# Mutating a nanobody against a bacterial cupin

Target, a bacterial cupin: MDNRSHREFHPVDPDDGWQVPSGYPDGIQQKVLAGGLDEGGRRGLRTRLLRFDPGSFTTRPFVHDYWEEVVLVSGDLEVGGQPFTPLTYACRPPGVAHGPFRSVGGCVLFEVHYFGPGEGDPA

Starting nanobody (both chains numbered sequentially): QVQLQESGGGLVEAGGSLRLSCLGSGLISGFLPMGWFRQAPGKEREFVASISGNGSTTNYADSVKGRFTISRDNAKNTVYLQMSSLKPEDTAVYYCAGNRLGYGTVWGQGTQVTVSS

Predicted complex (target, then binder):
Amino acid sequence: MDNRSHREFHPVDPDDGWQVPSGYPDGIQQKVLAGGLDEGGRRGLRTRLLRFDPGSFTTRPFVHDYWEEVVLVSGDLEVGGQPFTPLTYACRPPGVAHGPFRSVGGCVLFEVHYFGPGEGDPA
Amino acid sequence: QVQLQESGGGLVEAGGSLRLSCLGSGLISGFLPMGWFRQAPGKEREFVASISGNGSTTNYADSVKGRFTISRDNAKNTVYLQMSSLKPEDTAVYYCAGNRLGYGTVWGQGTQVTVSS
Repeated sequence: MDNRSHREFHPVDPDDGWQVPSGYPDGIQQKVLAGGLDEGGRRGLRTRLLRFDPGSFTTRPFVHDYWEEVVLVSGDLEVGGQPFTPLTYACRPPGVAHGPFRSVGGCVLFEVHYFGPGEGDPA
Repeated sequence: QVQLQESGGGLVEAGGSLRLSCLGSGLISGFLPMGWFRQAPGKEREFVASISGNGSTTNYADSVKGRFTISRDNAKNTVYLQMSSLKPEDTAVYYCAGNRLGYGTVWGQGTQVTVSS
């Protein structure tokens, strides 16, 4: 089901809706703002916040079949050993490996995930 | 601008207690956890404890679980680390870290904790 109903400007609740995504360590949590992905069906759009607690890290790069656009909104993030601070943006086509990730002081990312109207072609 | 200042360090005998404070200037968002870290001479800075923006979730390094308690008072813009059952191995400079939306991580200048045997 596509959870992209119209919802006008509203405060984002800082406490509710945080969950550890599948395959992530406990110190990394997502809060889905809109939508969801059907990875098996290769459909959908997801908008989320991703939060790293201080000291959180992953050990292996990620690869996925969906597009990812991400903004580092607060804190610090190391990607493949290279440090970044806000504001920093990445656009990742399907199949592009990225990470591993580490955040010493913690961080928040704003992310949009989607499958394109073809084999990863621009819409 | 966000600035963090630690206080409450000092010399204490093993088994003793100290309470560290981290005062933040500029309001820190309820989205953002804050943390305590420490660095002993010749070692890398290591994670000690973290607390969520509203205080409801805390995490601890295994080496301090059961002995240290992190808490926060958002009305005073302050995060605390209550340390008890201190050991010589806890000797380090203790730093707090935090951030707010749109900013990189902010570190305090540190406060020295020395635990004598």

All structures and effects came from computational prediction, and none was measured in a laboratory.

## Round 1

P33N/S50N, in CDR1 and CDR2, was expected to hurt. Neither design could be placed reliably on the target, so contacts offered no explanation. The starting sequence remained the parent, the design on which further mutations were made.

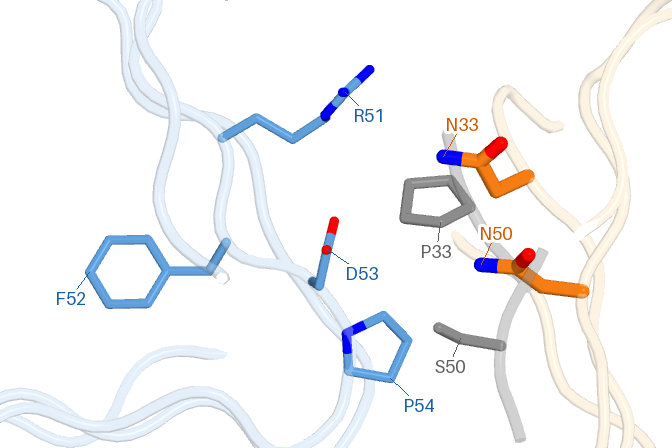
P33N/S50N near target Arg51, Asp53 and Pro54, with old side chains gray, new ones orange and target residues blue. Dashes in these pictures mark polar contacts in a single prediction; the text goes by what most predictions agree on, which may be fewer bonds.

## Round 2

A97V, in CDR3, was expected to help and was carried forward. The nanobody now took a defined position, with its Val97 against target Pro54 and Gly105. Valine's two extra methyl groups probably filled space that alanine left empty.

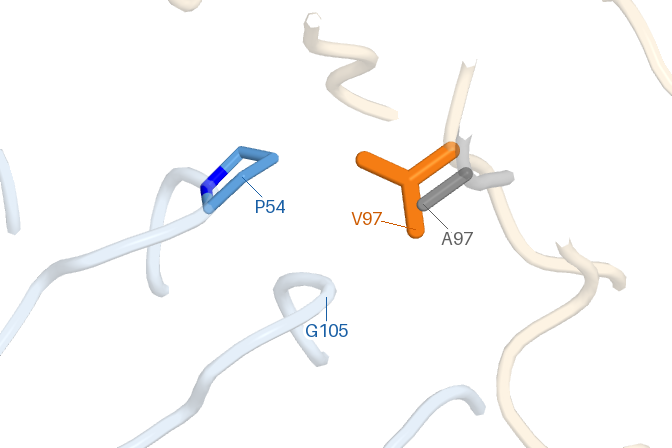
A97V beside target Pro54 and Gly105.

## Round 3

The CDR1 mutation F31N was expected to help, giving a new parent. Phe31 had lain against target Val12, Pro14, Trp18, Leu49 and Val108, with a backbone hydrogen bond to target Arg51. Asn31 merely grazed target Asp15.

Giving up so much nonpolar contact is usually costly, but the nanobody shifted. Its Pro33, Phe47 and Ser50 stopped packing against target Pro54, while its Thr57, Asn99 and Arg100 met target Asp26, Gly106 and Pro14, respectively. The benefit probably came from this rearrangement.

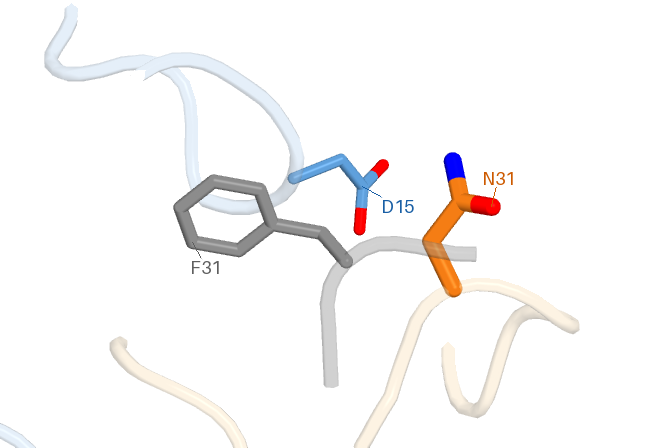
F31N near target Asp15, with the old binder superimposed on the new pose.

## Round 4

In CDR2, S50R was expected to help and was kept. Ser50 had only brushed target Pro54, whereas Arg50 formed a salt bridge with target Asp53 and rested against target Ser56. Arginine's length and positive charge apparently suited this acidic loop.

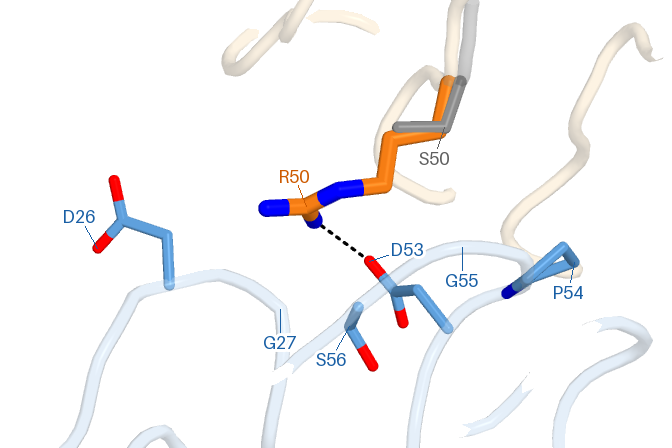
S50R with target Asp53, Pro54 and Ser56.

## Round 5

V97L was expected to hurt greatly, so valine stayed. Both CDR3 side chains met target Pro54 and Gly105, leaving the loss unexplained by contacts alone. Leucine may have been too long for a close fit against this turn.

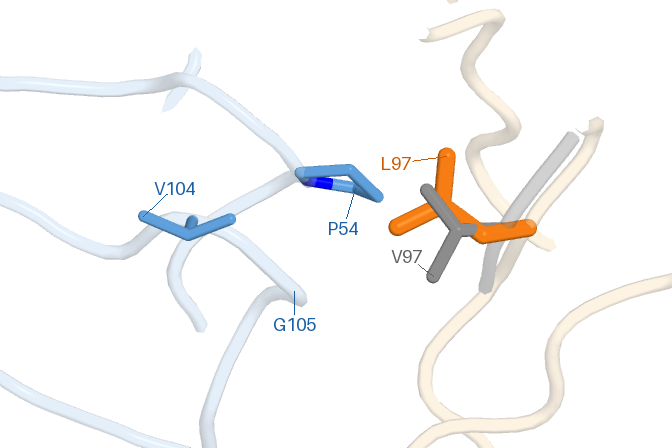
V97L beside target Pro54, Val104 and Gly105.

## Round 6

R50T was expected to hurt and was discarded. Threonine only skimmed target Asp53 and Pro54, losing the salt bridge and the packing against target Ser56. Binder Leu101 also left target Pro14 and Leu49, although binder Asn31 gained contact with target Asp15. A short, neutral residue seemed a poor substitute for arginine.

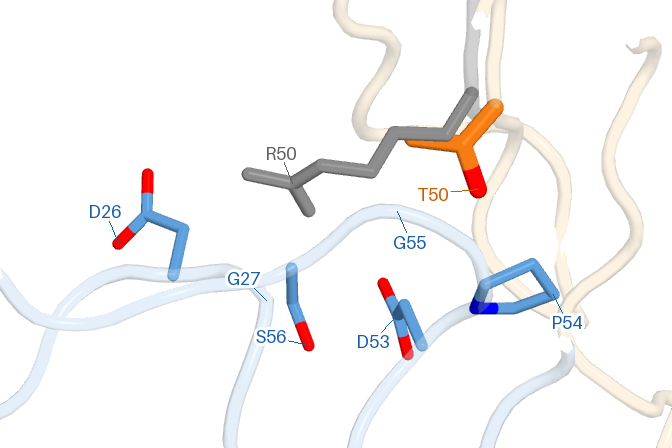
R50T with target Asp53, Pro54 and Ser56.

## Round 7

The CDR1 mutation P33M was expected to hurt badly, and the parent stood. Methionine kept proline's contacts with target Arg51 and Asp53, and binder Arg50 gained packing against that aspartate. However, binder Val97 lost target Gly105, and binder Asn99 lost its hydrogen bond to target Ser74. Proline's rigidity may have helped seat the neighboring CDR3.

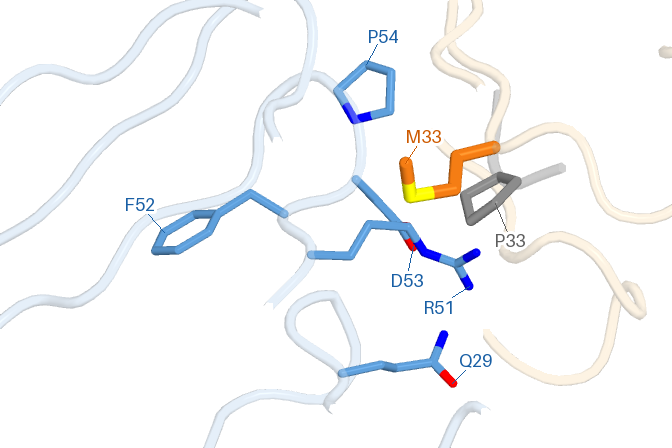
P33M near target Arg51, Asp53 and Pro54.

## Round 8

Together, R50G/L101F was expected to hurt severely and was dropped. In the parent, Arg50 paired with target Asp53, and Leu101 in CDR3 covered target Pro14, Leu49 and Val108. The variant had no reliable placement. Lost charge, added aromatic bulk or both could have been responsible.

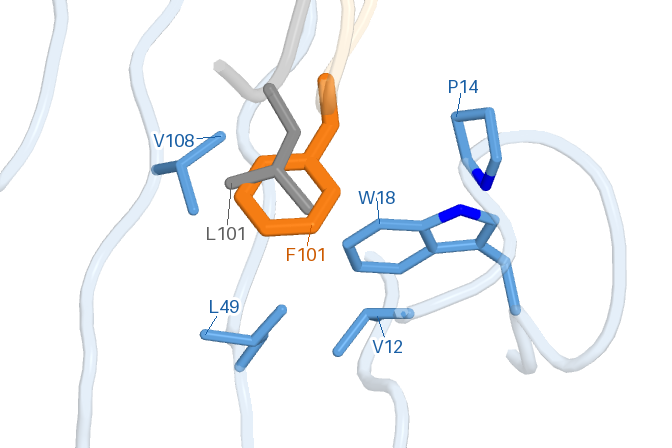
L101F with target Pro14, Trp18, Leu49 and Val108.

## Round 9

L101I was expected to make little difference, so leucine was retained. Isoleucine kept contact with target Val108 but exchanged target Pro14 and Leu49 for Val73. This nonpolar patch apparently accepted either aliphatic shape.

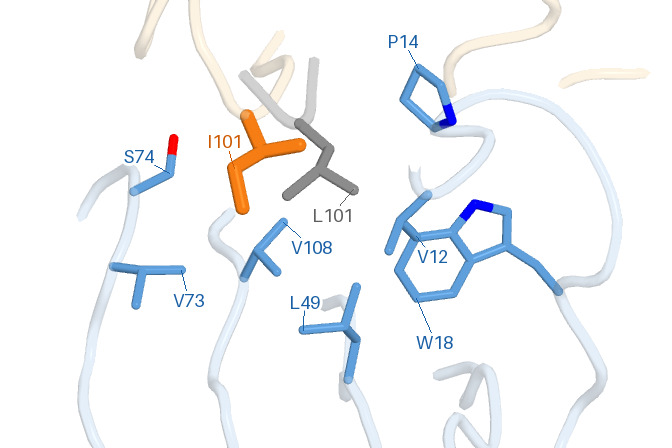
L101I with target Pro14, Leu49, Val73 and Val108.

## Round 10

The CDR1 pair G30S/L32P was expected to help and entered the parent. Gly30 had lacked a steady partner, while Ser30 lay against target Pro14. Binder position 32 traded a faint contact with target Arg51 for one with Asp15. Binder Asn31 also gained a backbone hydrogen bond to target Asp15, and binder Arg50 packed against target Asp53.

Removing glycine and adding proline both restrict a backbone, which may have steadied the loop. Neither mutation was tested alone, so neither could take the credit.

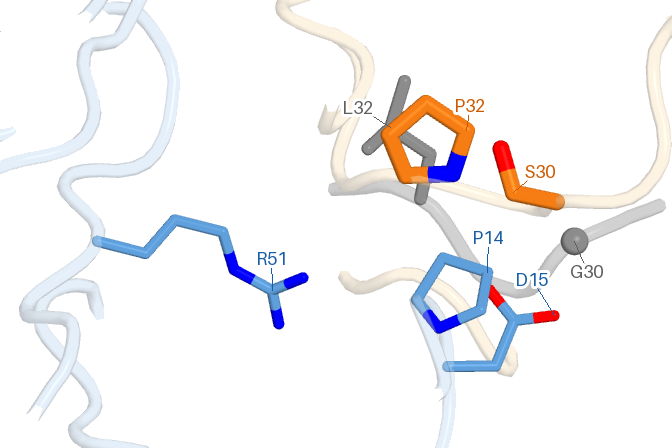
G30S/L32P near target Pro14, Asp15 and Arg51.

## Round 11

P33I was expected to hurt markedly, and proline stayed. Isoleucine still met target Arg51 and Asp53, but binder Ser30 left target Pro14, and hydrogen bonds from binder Asn31 and Arg50 to target Asp15 and Gly55 disappeared. New contacts elsewhere with target Pro54 and Pro14 did not compensate. As with methionine, the changes lay beyond the mutated residue, suggesting a structural role for proline.

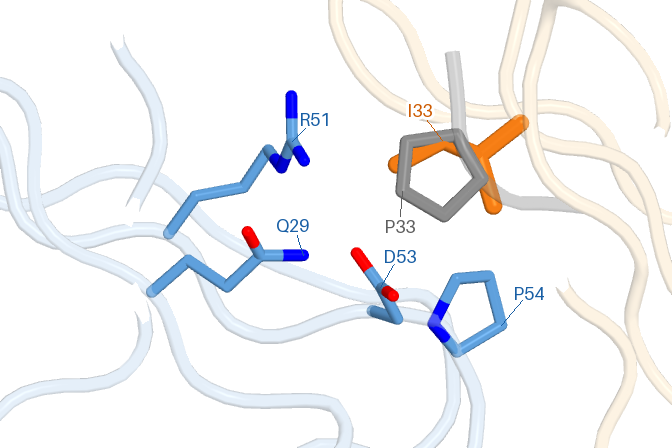
P33I near target Arg51, Asp53 and Pro54.

## Round 12

In CDR1, N31K was expected to hurt and was set aside. Lysine preserved the backbone hydrogen bond to target Asp15 but formed no salt bridge, despite the opposite charges. The contacts did not explain the decline.

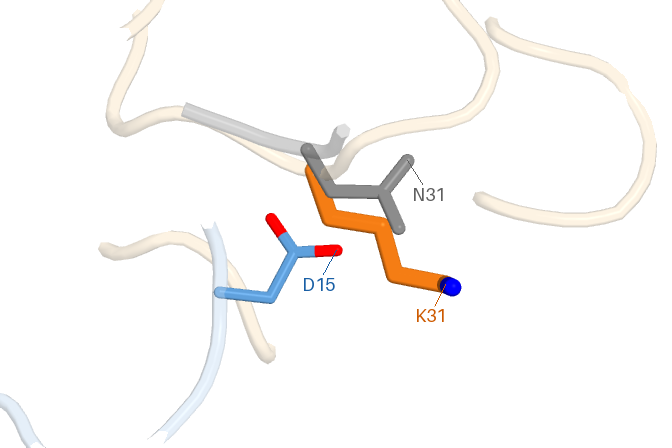
N31K beside target Asp15.

## Round 13

N99W, in CDR3, was expected to hurt greatly and was rejected. Asn99 had hydrogen-bonded to target Ser74 and rested on target Gly106. With tryptophan, no dependable complex emerged, perhaps because the large ring could not fit so near the target's backbone.

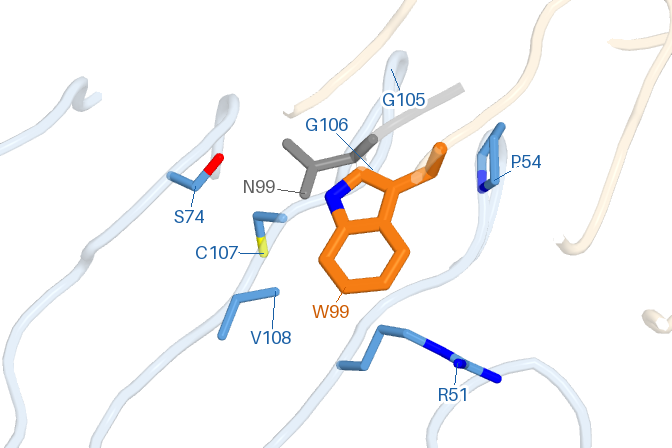
N99W with target Ser74, Gly106 and Val108.

## Round 14

N31S/P32L was expected to hurt, leaving the parent unchanged. Ser31 hydrogen-bonded to target Asp15 in place of the earlier backbone bond, and Leu32 grazed target Arg51 instead of Asp15. That aspartate also gained a hydrogen bond from binder Ser29 and a salt bridge from binder Arg100. Meanwhile, binder Ser30 and Arg50 lost packing against target Pro14 and Asp53. Extra polar contacts thus did not ensure improvement, and the two mutations' effects could not be separated.

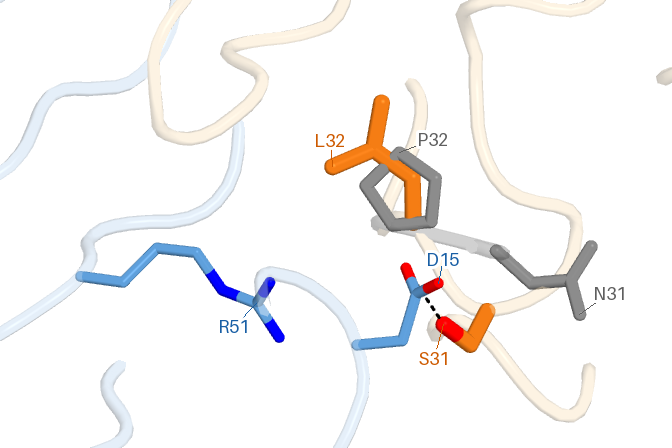
N31S/P32L near target Asp15 and Arg51, with the old binder superimposed on the new pose.

## Round 15

N99Y was expected to hurt severely, so asparagine remained. Tyrosine kept a hydrogen bond to target Ser74, added one to the backbone of target Val108 and spread onto target Arg51, Pro54 and Cys107. Although other new contacts formed, binder Ser30 and Arg50 lost packing against target Pro14 and Asp53, and binder Asn31 lost its bond to target Asp15. Taken with the tryptophan result, this suggested that bulk here disturbed the wider fit.

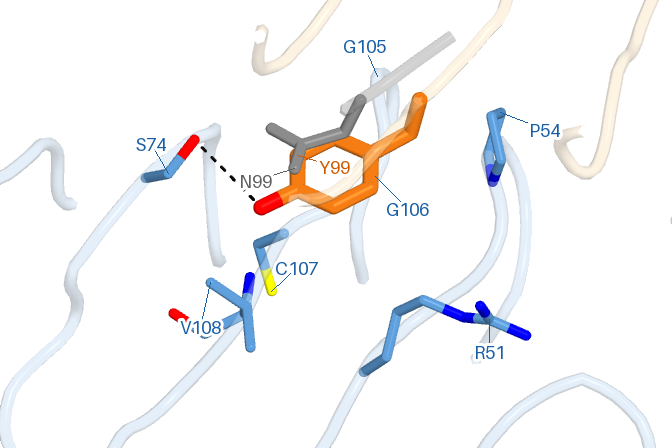
N99Y with target Arg51, Ser74, Gly106 and Val108.

## Round 16

The CDR2 mutation T57R was expected to be roughly neutral and was not kept. Arginine lay against target Asp26, as threonine had, and added a hydrogen bond to its backbone. The cost of ordering a long side chain may have offset that bond.

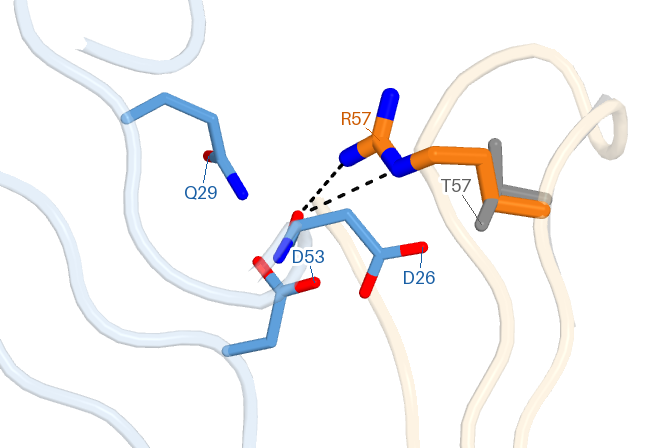
T57R near target Asp26, Gln29 and Asp53.

## Round 17

V97E was expected to hurt badly and was discarded. Valine had fitted against target Pro54 and Gly105, whereas the glutamate variant found no reliable position. Neither target residue offers a positive charge, so burying a carboxylate there was probably costly.

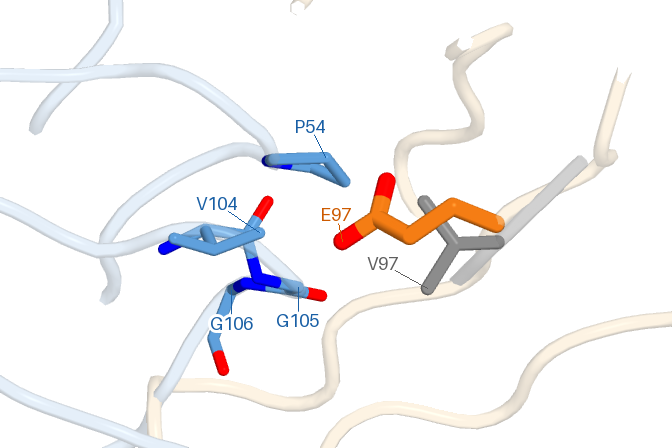
V97E near target Pro54 and Gly105, with the variant superimposed on the earlier pose.

## Round 18

In CDR3, G104A was expected to hurt greatly, and glycine was retained. A glancing contact with target Ser74 gave way to equally faint ones with target Gly75 and Pro86. Binder Asn31 lost its bond to target Asp15, while binder Arg50 swapped its hydrogen bond to target Gly55 for bonds to Pro54 and Ser56. The added methyl group may have altered the loop's shape or the nanobody's seating.

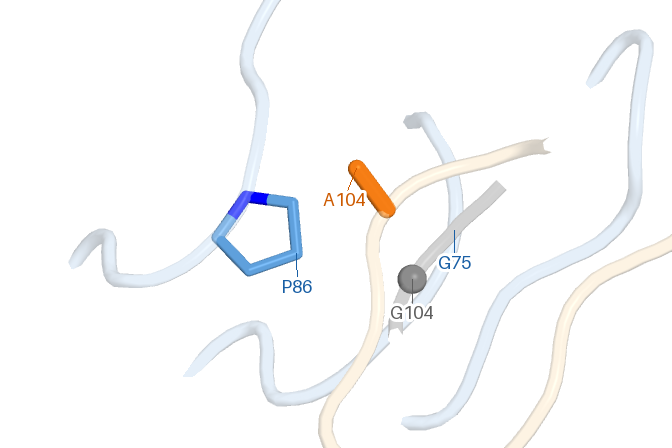
G104A near target Gly75 and Pro86, with the old binder superimposed on the new pose.

## The final design

The best design carried G30S/F31N/L32P/S50R/A97V. Its interface was predicted with confidence, and it was expected to be far better than the start.

Final sequence: QVQLQESGGGLVEAGGSLRLSCLGSGLISSNPPMGWFRQAPGKEREFVARISGNGSTTNYADSVKGRFTISRDNAKNTVYLQMSSLKPEDTAVYYCVGNRLGYGTVWGQGTQVTVSS

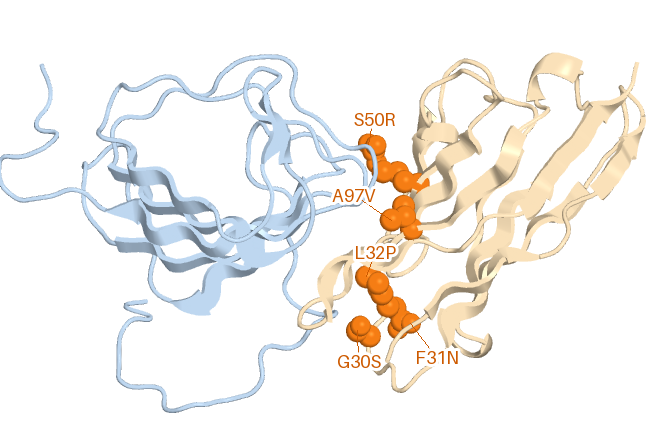
The final complex, with the target pale blue, the binder pale orange and side chains that differ from the start as orange spheres.

## What this target wants from a binder

In CDR3, the predictions favored modestly sized side chains: Val97 against target Pro54 and Gly105, polar Asn99 bonded to target Ser74, and leucine or isoleucine at binder position 101 on the nonpolar patch around target Val108. Framework Phe37 and Trp107 met target Val104, and framework Phe47 met target Gly55, although these were never varied.

In CDR2, they favored the long, positive Arg50 beside target Asp53, Gly55 and Ser56, while binder position 57 accepted threonine or arginine. In CDR1, they favored Ser30, Asn31 and Pro32 together near target Pro14 and Asp15, with binder Pro33 against target Arg51 and Asp53.

The binder changes they disfavored were extra length or negative charge at 97, large aromatic rings at 99, a short neutral residue at 50, lysine at 31, and replacement of Pro33 or Gly104. Preserving the fit of all three loops appeared to matter more than adding contacts at any one residue.